# Nanobody substitutions against a Spirosoma transposase domain

The target is an IS110-like transposase N-terminal domain-containing protein from an unclassified Spirosoma.

Target sequence: MDIRYFIGVDVSKATLDWAVFDGKTIVLQAQSVNSPAAIRATVKLMKALPGFTVIESVGCLEHTGIYCAHLLSSLYKLKLPIWLESSLQIKKAGGLQRGKSDTIDAIRIAQYAFRFRDKMCLWHPPRPILQY

Starting nanobody, numbered sequentially along the chain: QVQLVESGGGLVQAGGSLRLSCAASRRTFSIRSMAWFRQAPGKEREFVAKINLGDGSTTYGDSVKGRFTISRDKGKNTVYLQMDSLKPEDTAVYYCAASEVSVSGTGARYFQYWGQGTQVTVSS

This is the structural model for those sequences.
């Protein structure tokens, strides 16, 4: 299965910053509040991108503690594959460059996901839903 | 459901000014971005101005930079378009648009809600 869209999400307490990378350009940049409804609305806008499907997309975010909860739950329900990555790993992949901000942003996360897509590690909820 | 109502259109002489208003319904606390587009007869819909309701940042189409100003009424979901130094080529139907997500792009496809439009006519 090939990934067509690489979605980087920079998670904060109050807001989410989004960037969608198609392997060549950033095709969408957005900001939403950090809530389930706003997350659903943001993904709905992505469906207007040429050939967008959840199965050929991946949402990549750095681990930011409890502030990821709305995003993880909402994307999982939407069947969007989730790649949860450590902040240190994303920073190390950017190399030893100095003179730029150390702040990870949505664009860098999206580009990271494209560059290292062969090492993608999908996140799943810690307790899978069990049926009788 | 978000409903948008434009007002303030009309006839004005070249060089004149006009102020458009767009009011959103009271179920709009989720709106993060509002914009103005315009469409002249036989032409495609053109981006005019956008405001991010989160940080207040604004974006303008090249043809209106320096002449038009988008602003908002603080604490309300109302935006204004102040149009100064009007030209006959500004003649169009002006549409208010809104999105629940603030996007950096200016394409019409990024806006979920649209008003019915208000006519602006600039005579020479």
């Amino acid at each position: 299965m090939d990934i067509r869209y690489f979605i980087g999400v920079d998670v904060s307490k109050a807001t989410l910053d989004w960037a969608v990378f198609d392997g060549k350009t950033i095709v969408l940049q957005a900001q939403s509040v950090n809530s389930p409804a706003a997350i659903r609305a943001t993904v709905k806008l992505m469906k207007a991108l040429p050939g967008f499907t959840v199965i050929e997309s991946v949402g990549c975010l750095e681990h930011t503690g409890i502030y990821c909860a709305h995003l993880l739950s909402s994307l999982y329900k939407l069947k969007l594959p989730i790649w949860l990555e450590s902040s240190l790993q994303i920073k190390k992949a950017g190399g030893l460059q100095r003179g730029k901000s150390d702040t990870i942003d949505a664009i860098r996360i999206a580009q990271y996901a494209f560059r290292f897509r062969d090492k993608m590690c999908l996140w799943h909820p810690p307790r899978p839903i069990l049926q009788y | 459901q978000v409903q948008l109502v434009e007002s303030g259109g009309g006839l004005v002489q070249a060089g004149g000014s006009l102020r458009l208003s767009c009011a959103a319904s009271r179920r709009t606390f989720s709106i993060r971005s509002m914009a103005w587009f315009r469409q002249a007869p036989g032409k495609e819909r053109e981006f005019v101005a956008k405001i991010n309701l989160g940080d207040g940042s604004t974006t303008y189409g090249d043809s209106v930079k320096g002449r038009f100003t988008i602003s908002r009424d603080k604490g309300k979901n109302t935006v204004y378009l102040q149009m100064d130094s009007l030209k006959p080529e500004d003649t169009a139907v002006y549409y208010c648009a809104a999105s629940e997500v603030s996007v950096s792009g200016t394409g019409a496809r990024y806006f979920q809600y649209w008003g019915q439009g208000t006519q602006v006519t600039v005579s020479s």

All structures and binding changes described here are computed predictions, not experimental observations.

## Trial 1: V103H

Val103, in the nanobody's CDR3 loop, rests against the target's strand residues Leu28 and Ala30. With histidine there, predicted affinity rises sharply, and the variant becomes the parent sequence.

His103 keeps Ala30 and trades Leu28 for Leu45 on the target's helix, so the ring probably bridges strand and helix better than valine can. Further along CDR3, Arg109 gains a hydrogen bond to the backbone of target Ala48, and Tyr110 gains packing against that residue.

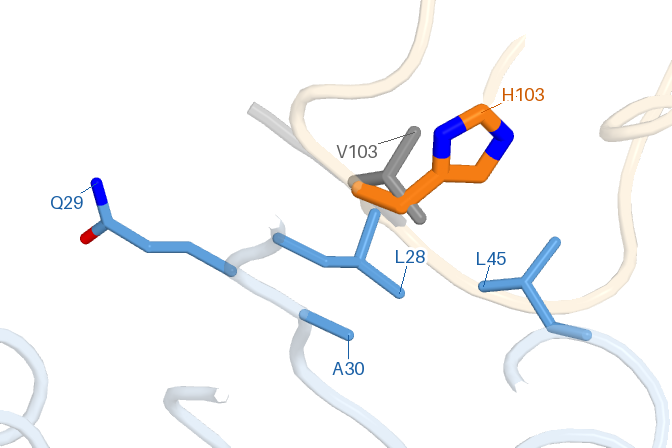
V103H beside target Leu28, Gln29, Ala30 and Leu45, with the old side chain gray, the new one orange and target residues blue. Only one of the repeated predictions is pictured each time, with dashes for its possible hydrogen bonds; the discussion ignores those that don't recur across predictions.

## Trial 2: S102M/Y110I

In CDR3, Ser102 pairs backbone to backbone with target Gln31, while Tyr110 lies against target Leu45 and Ala48. The double substitution is predicted to bind far worse and is discarded.

The model cannot place this variant reliably. Losing the broad aromatic face at 110 is a plausible cause, but the two changes cannot be separated.

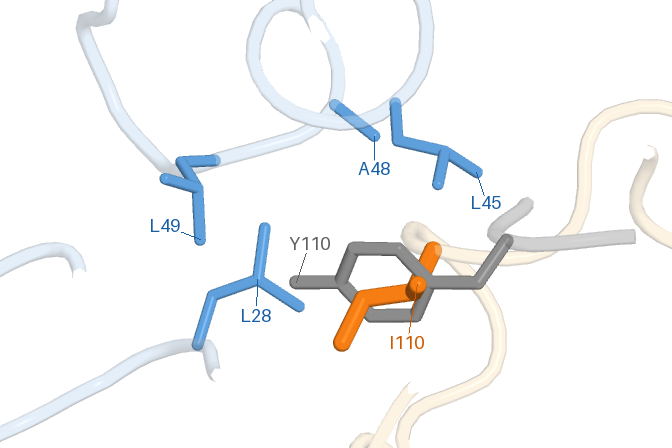
Y110I with target Leu28, Leu45, Ala48 and Leu49.

## Trial 3: G105M/Q112W

Gly105 only grazes target Leu28, and Gln112 only grazes target Leu45. Replacing both CDR3 residues makes the modelled interaction stronger, and both substitutions enter the parent sequence.

Met105 now packs against Leu28, Trp112 covers the helix at Ala41, Lys44 and Leu45, and the binder's Tyr110 gains a hydrogen bond to the Ala48 backbone. Burying more nonpolar surface likely helps, though each substitution's share is unknown.

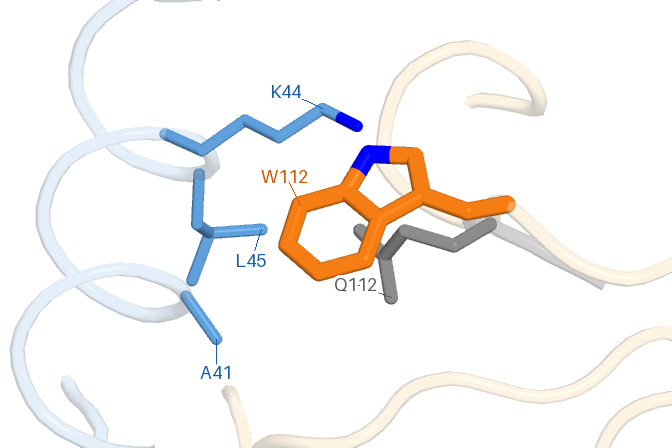
Q112W with target Ala41, Lys44 and Leu45.

## Trial 4: H103Y

His103 sits between target Ala30 and Leu45. Tyrosine in its place is far inferior by the score, so histidine stays.

No dependable binding pose emerges. The space between strand and helix may accommodate histidine's compact ring but not the longer tyrosine.

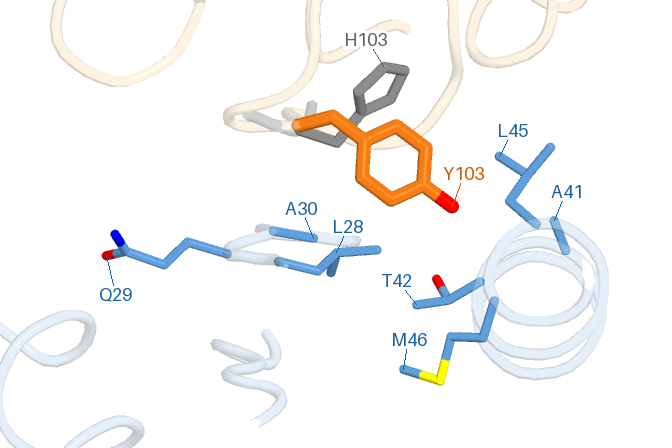
H103Y among target Leu28, Gln29, Ala30, Ala41, Thr42, Leu45 and Met46.

## Trial 5: Y110W/W112K

Tyr110 contacts target Leu45 and Ala48, including the Ala48 backbone, and Trp112 covers target Ala41, Lys44 and Leu45. Predicted affinity falls with this pair, and the parent sequence is retained.

Trp110 loses the hydrogen bond but extends its packing to target Leu28 and Leu49. Lys112 gives up the helix packing and brings a positive charge near target Lys44. That looks the likelier liability, although it is not isolated here.

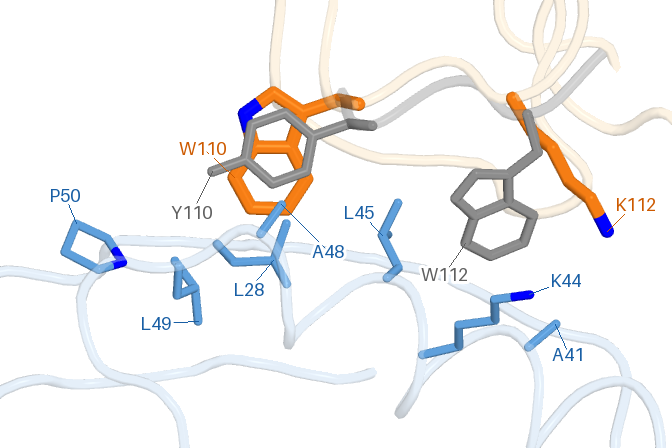
Y110W/W112K with target Leu28, Ala41, Lys44, Leu45, Ala48, Leu49 and Pro50.

## Trial 6: W112E

This trial changes only Trp112, which lies across target Ala41, Lys44 and Leu45. The modelled interaction gets weaker, and tryptophan is kept.

Glutamate could in principle pair with Lys44, yet it makes no lasting contact with the target. With both charges faring poorly in variants at 112, the helix seems to reward nonpolar coverage more than charge matching.

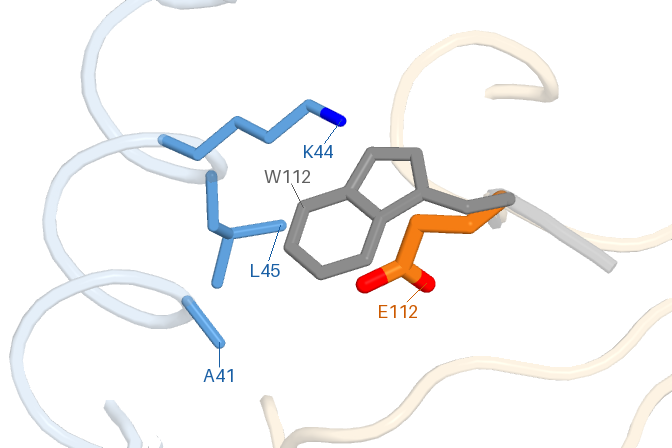
W112E with target Ala41, Lys44 and Leu45.

## Trial 7: A108E/Y110F

CDR3 residue Ala108 has no persistent target contact, whereas Tyr110 packs against target Leu45 and Ala48 and bonds to the Ala48 backbone. The variant is predicted to bind about as well as the parent sequence, which stays in place.

Glu108 also remains clear of the target. Phe110 cannot make the hydrogen bond, but it keeps the packing and adds target Leu49.

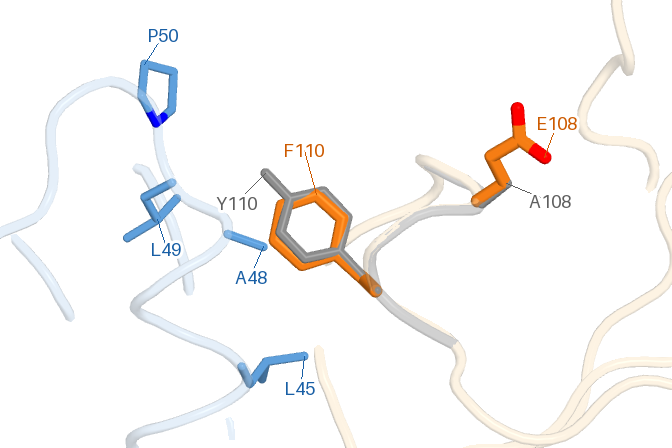
A108E/Y110F with target Leu45, Ala48, Leu49 and Pro50.

## Trial 8: Y110F

On its own, this substitution removes the hydroxyl from Tyr110, the residue that packs against target Leu45 and bonds to Ala48. Predicted affinity is essentially unchanged, and tyrosine is retained.

Phe110 again touches Leu45, Ala48 and Leu49. The hydrogen bond appears dispensable, or is offset by the added packing. Comparison with trial 7 also suggests that A108E is neutral.

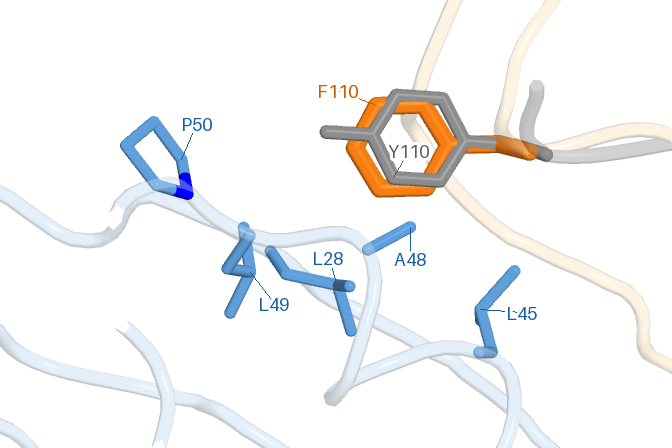
Y110F with target Leu28, Leu45, Ala48, Leu49 and Pro50.

## Trial 9: S102T/M105I

Ser102 holds the backbone pairing with target Gln31, and Met105 packs against target Leu28. With threonine and isoleucine, the modelled interaction gets much weaker, and neither is adopted.

Thr102 still pairs with Gln31 and Ile105 still meets Leu28, so the contacts do not explain the drop.

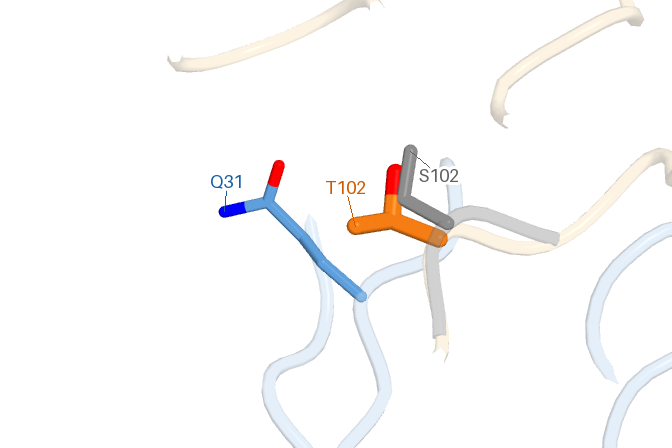
S102T with target Gln31.

## Trial 10: E100D/Y110F

Glu100 in CDR3 just brushes target Ala41, and Tyr110 engages target Leu45 and Ala48. By the score, this pair is level with the parent sequence and does not replace it.

Asp100 is equally peripheral, and Phe110 packs as in its earlier trials. The binder's Val101 loses contact with target Thr42 at no evident cost. Shortening the acid at 100 seems to matter little.

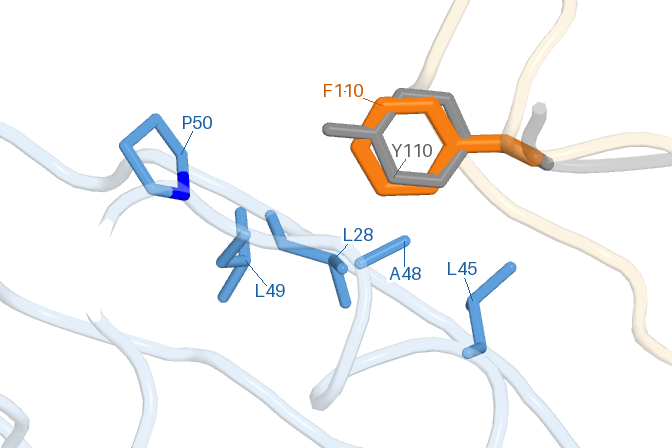
Y110F with target Leu28, Leu45, Ala48, Leu49 and Pro50.

## Trial 11: V101W/R109V

Val101 nestles against the target helix at Ala41, Thr42 and Leu45, while Arg109 packs against target Ala48 and bonds to its backbone. Predicted affinity falls steeply, and the pair is dropped.

The variant's position on the target is uncertain. Tryptophan may be too bulky for the valine's site, and valine at 109 has no side-chain hydrogen-bond donor. Either change, or both, could be responsible.

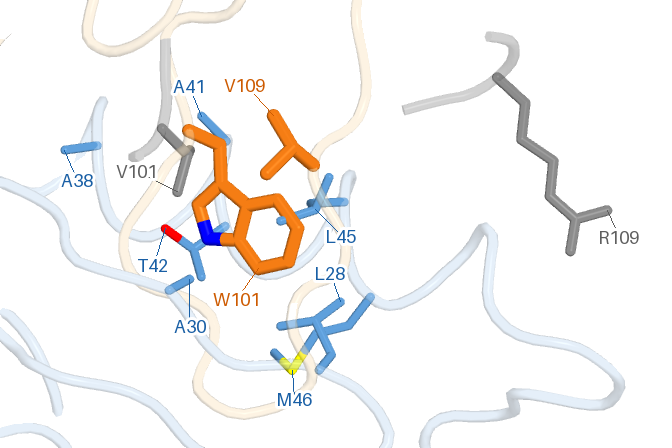
V101W/R109V laid onto the parent sequence's pose, with target Leu28, Ala30, Ala38, Ala41, Thr42, Leu45 and Met46.

## Trial 12: S102I

Ser102 meets target Gln31 through its backbone. Isoleucine leaves the modelled interaction about the same and is not carried forward.

The pairing persists, as expected for a bond that does not use the side chain. This tolerance casts suspicion on Y110I in trial 2 and M105I in trial 9, without establishing either as the cause.

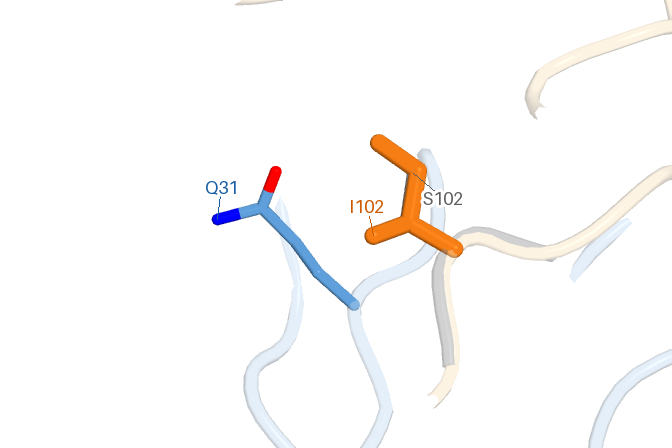
S102I with target Gln31.

## Trial 13: S104P/R109A

CDR3 residue Ser104 pairs with the backbone of target Gln29 and packs against it, while Arg109 bonds to the backbone of target Ala48. This variant is predicted to bind much worse, so the parent sequence stands.

The model finds no convincing arrangement for the complex. Proline lacks the backbone NH used in strand pairing, and alanine cannot reproduce arginine's side-chain bonding. Their separate costs are unknown.

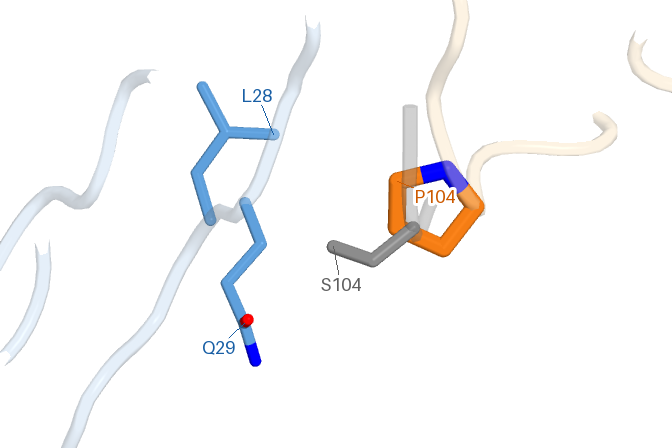
S104P with target Leu28 and Gln29.

## Trial 14: R109K

Arg109 lies against target Ala48 and hydrogen-bonds to its backbone. With lysine, predicted affinity holds steady, and arginine remains in the parent sequence.

Lys109 preserves both the bond and the packing, suggesting that either long, positively charged donor suits this end of the helix.

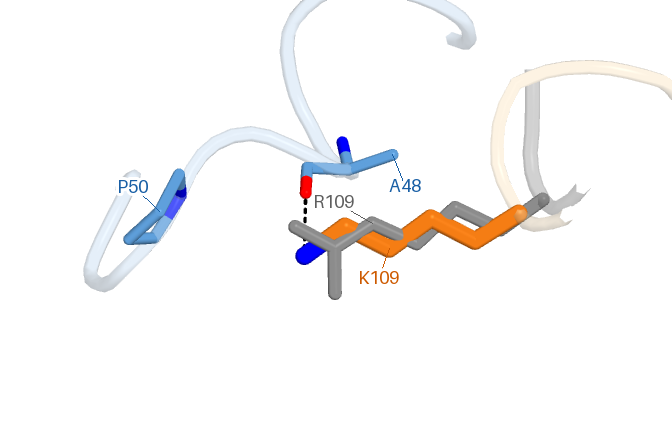
R109K with target Ala48 and Pro50.

## Trial 15: S102K/S104D

Ser102 and Ser104 pair with the target strand at Gln31 and Gln29, respectively. The doubly charged variant is inferior by the score and is set aside.

Both pairings survive, and Lys102 adds packing against Gln31. The binder's Tyr110 loses its bond to target Ala48, but Y110F lost that without penalty, so the contacts offer no clear explanation. Moving charges out of water and against a neutral strand may carry a cost.

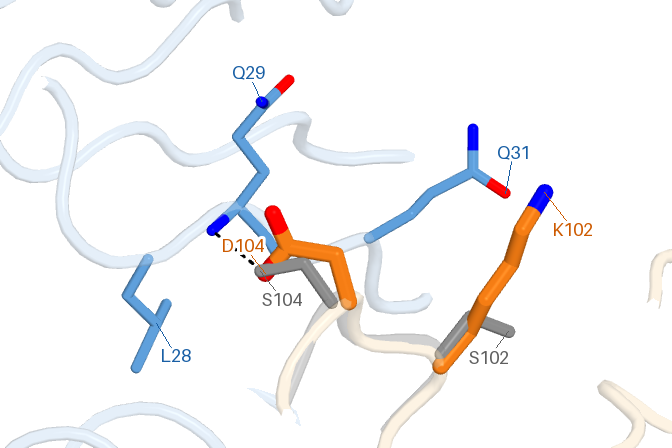
S102K/S104D with target Leu28, Gln29 and Gln31.

## Trial 16: Y110S

Tyr110 presents its ring to target Leu45 and Ala48 and bonds to the Ala48 backbone. The serine variant is predicted to bind worse and is not kept.

Ser110 hardly reaches either residue. The binder's Met105 picks up target Leu45 and Leu49, apparently without making up the loss. Since phenylalanine is tolerated and serine is not, the ring probably matters more than the hydroxyl.

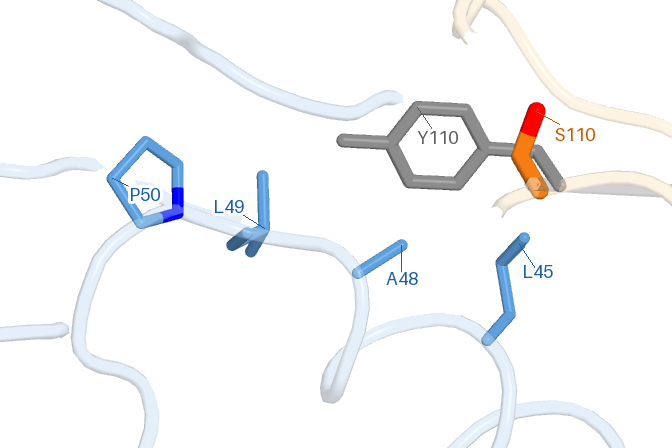
Y110S with target Leu45, Ala48, Leu49 and Pro50.

## The best design and what the target favors

The best design comes from trial 3 and carries V103H/G105M/Q112W. It is predicted to bind far better than the starting nanobody, with moderate confidence in the modelled interface.

Final sequence: QVQLVESGGGLVQAGGSLRLSCAASRRTFSIRSMAWFRQAPGKEREFVAKINLGDGSTTYGDSVKGRFTISRDKGKNTVYLQMDSLKPEDTAVYYCAASEVSHSMTGARYFWYWGQGTQVTVSS

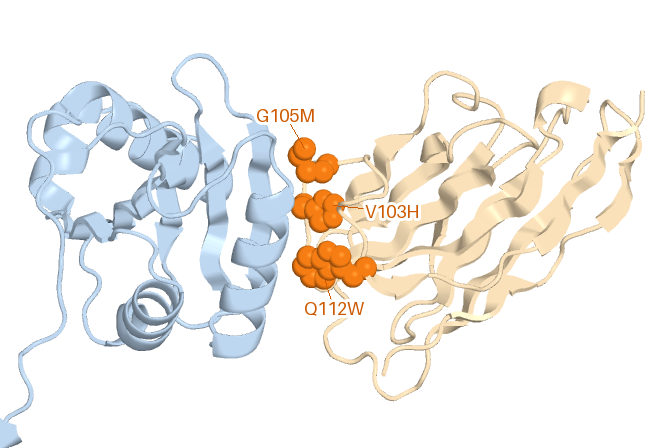
The whole final complex, with the target pale blue, the binder pale orange and side chains that differ from the start as orange spheres.

The predictions favor a CDR3 that pairs with the target's strand while covering the neighboring helix. Binder positions 102 and 104 supply backbone bonds to target Gln31 and Gln29, and Arg32 in CDR1 also bonds to Gln31. Serine suits both CDR3 positions, and 102 accepts isoleucine too.

Target Leu45 is the center of the packing, touched by the binder's Val101, His103, Tyr110 and Trp112. The model prefers histidine at 103, tyrosine or phenylalanine at 110, and the pairing of tryptophan at 112 with methionine at 105, the latter against target Leu28. Arginine or lysine at 109 reaches the backbone of target Ala48, while binder positions 100 and 108 appear peripheral.

The predictions argue most directly against tyrosine at 103, serine at 110 and glutamate at 112. Other warnings come only from paired substitutions and are less certain: bulk at 101, proline at 104, charges at 102 and 104, isoleucine at 105 or 110, short nonpolar residues at 109, and a lysine at 112 facing target Lys44.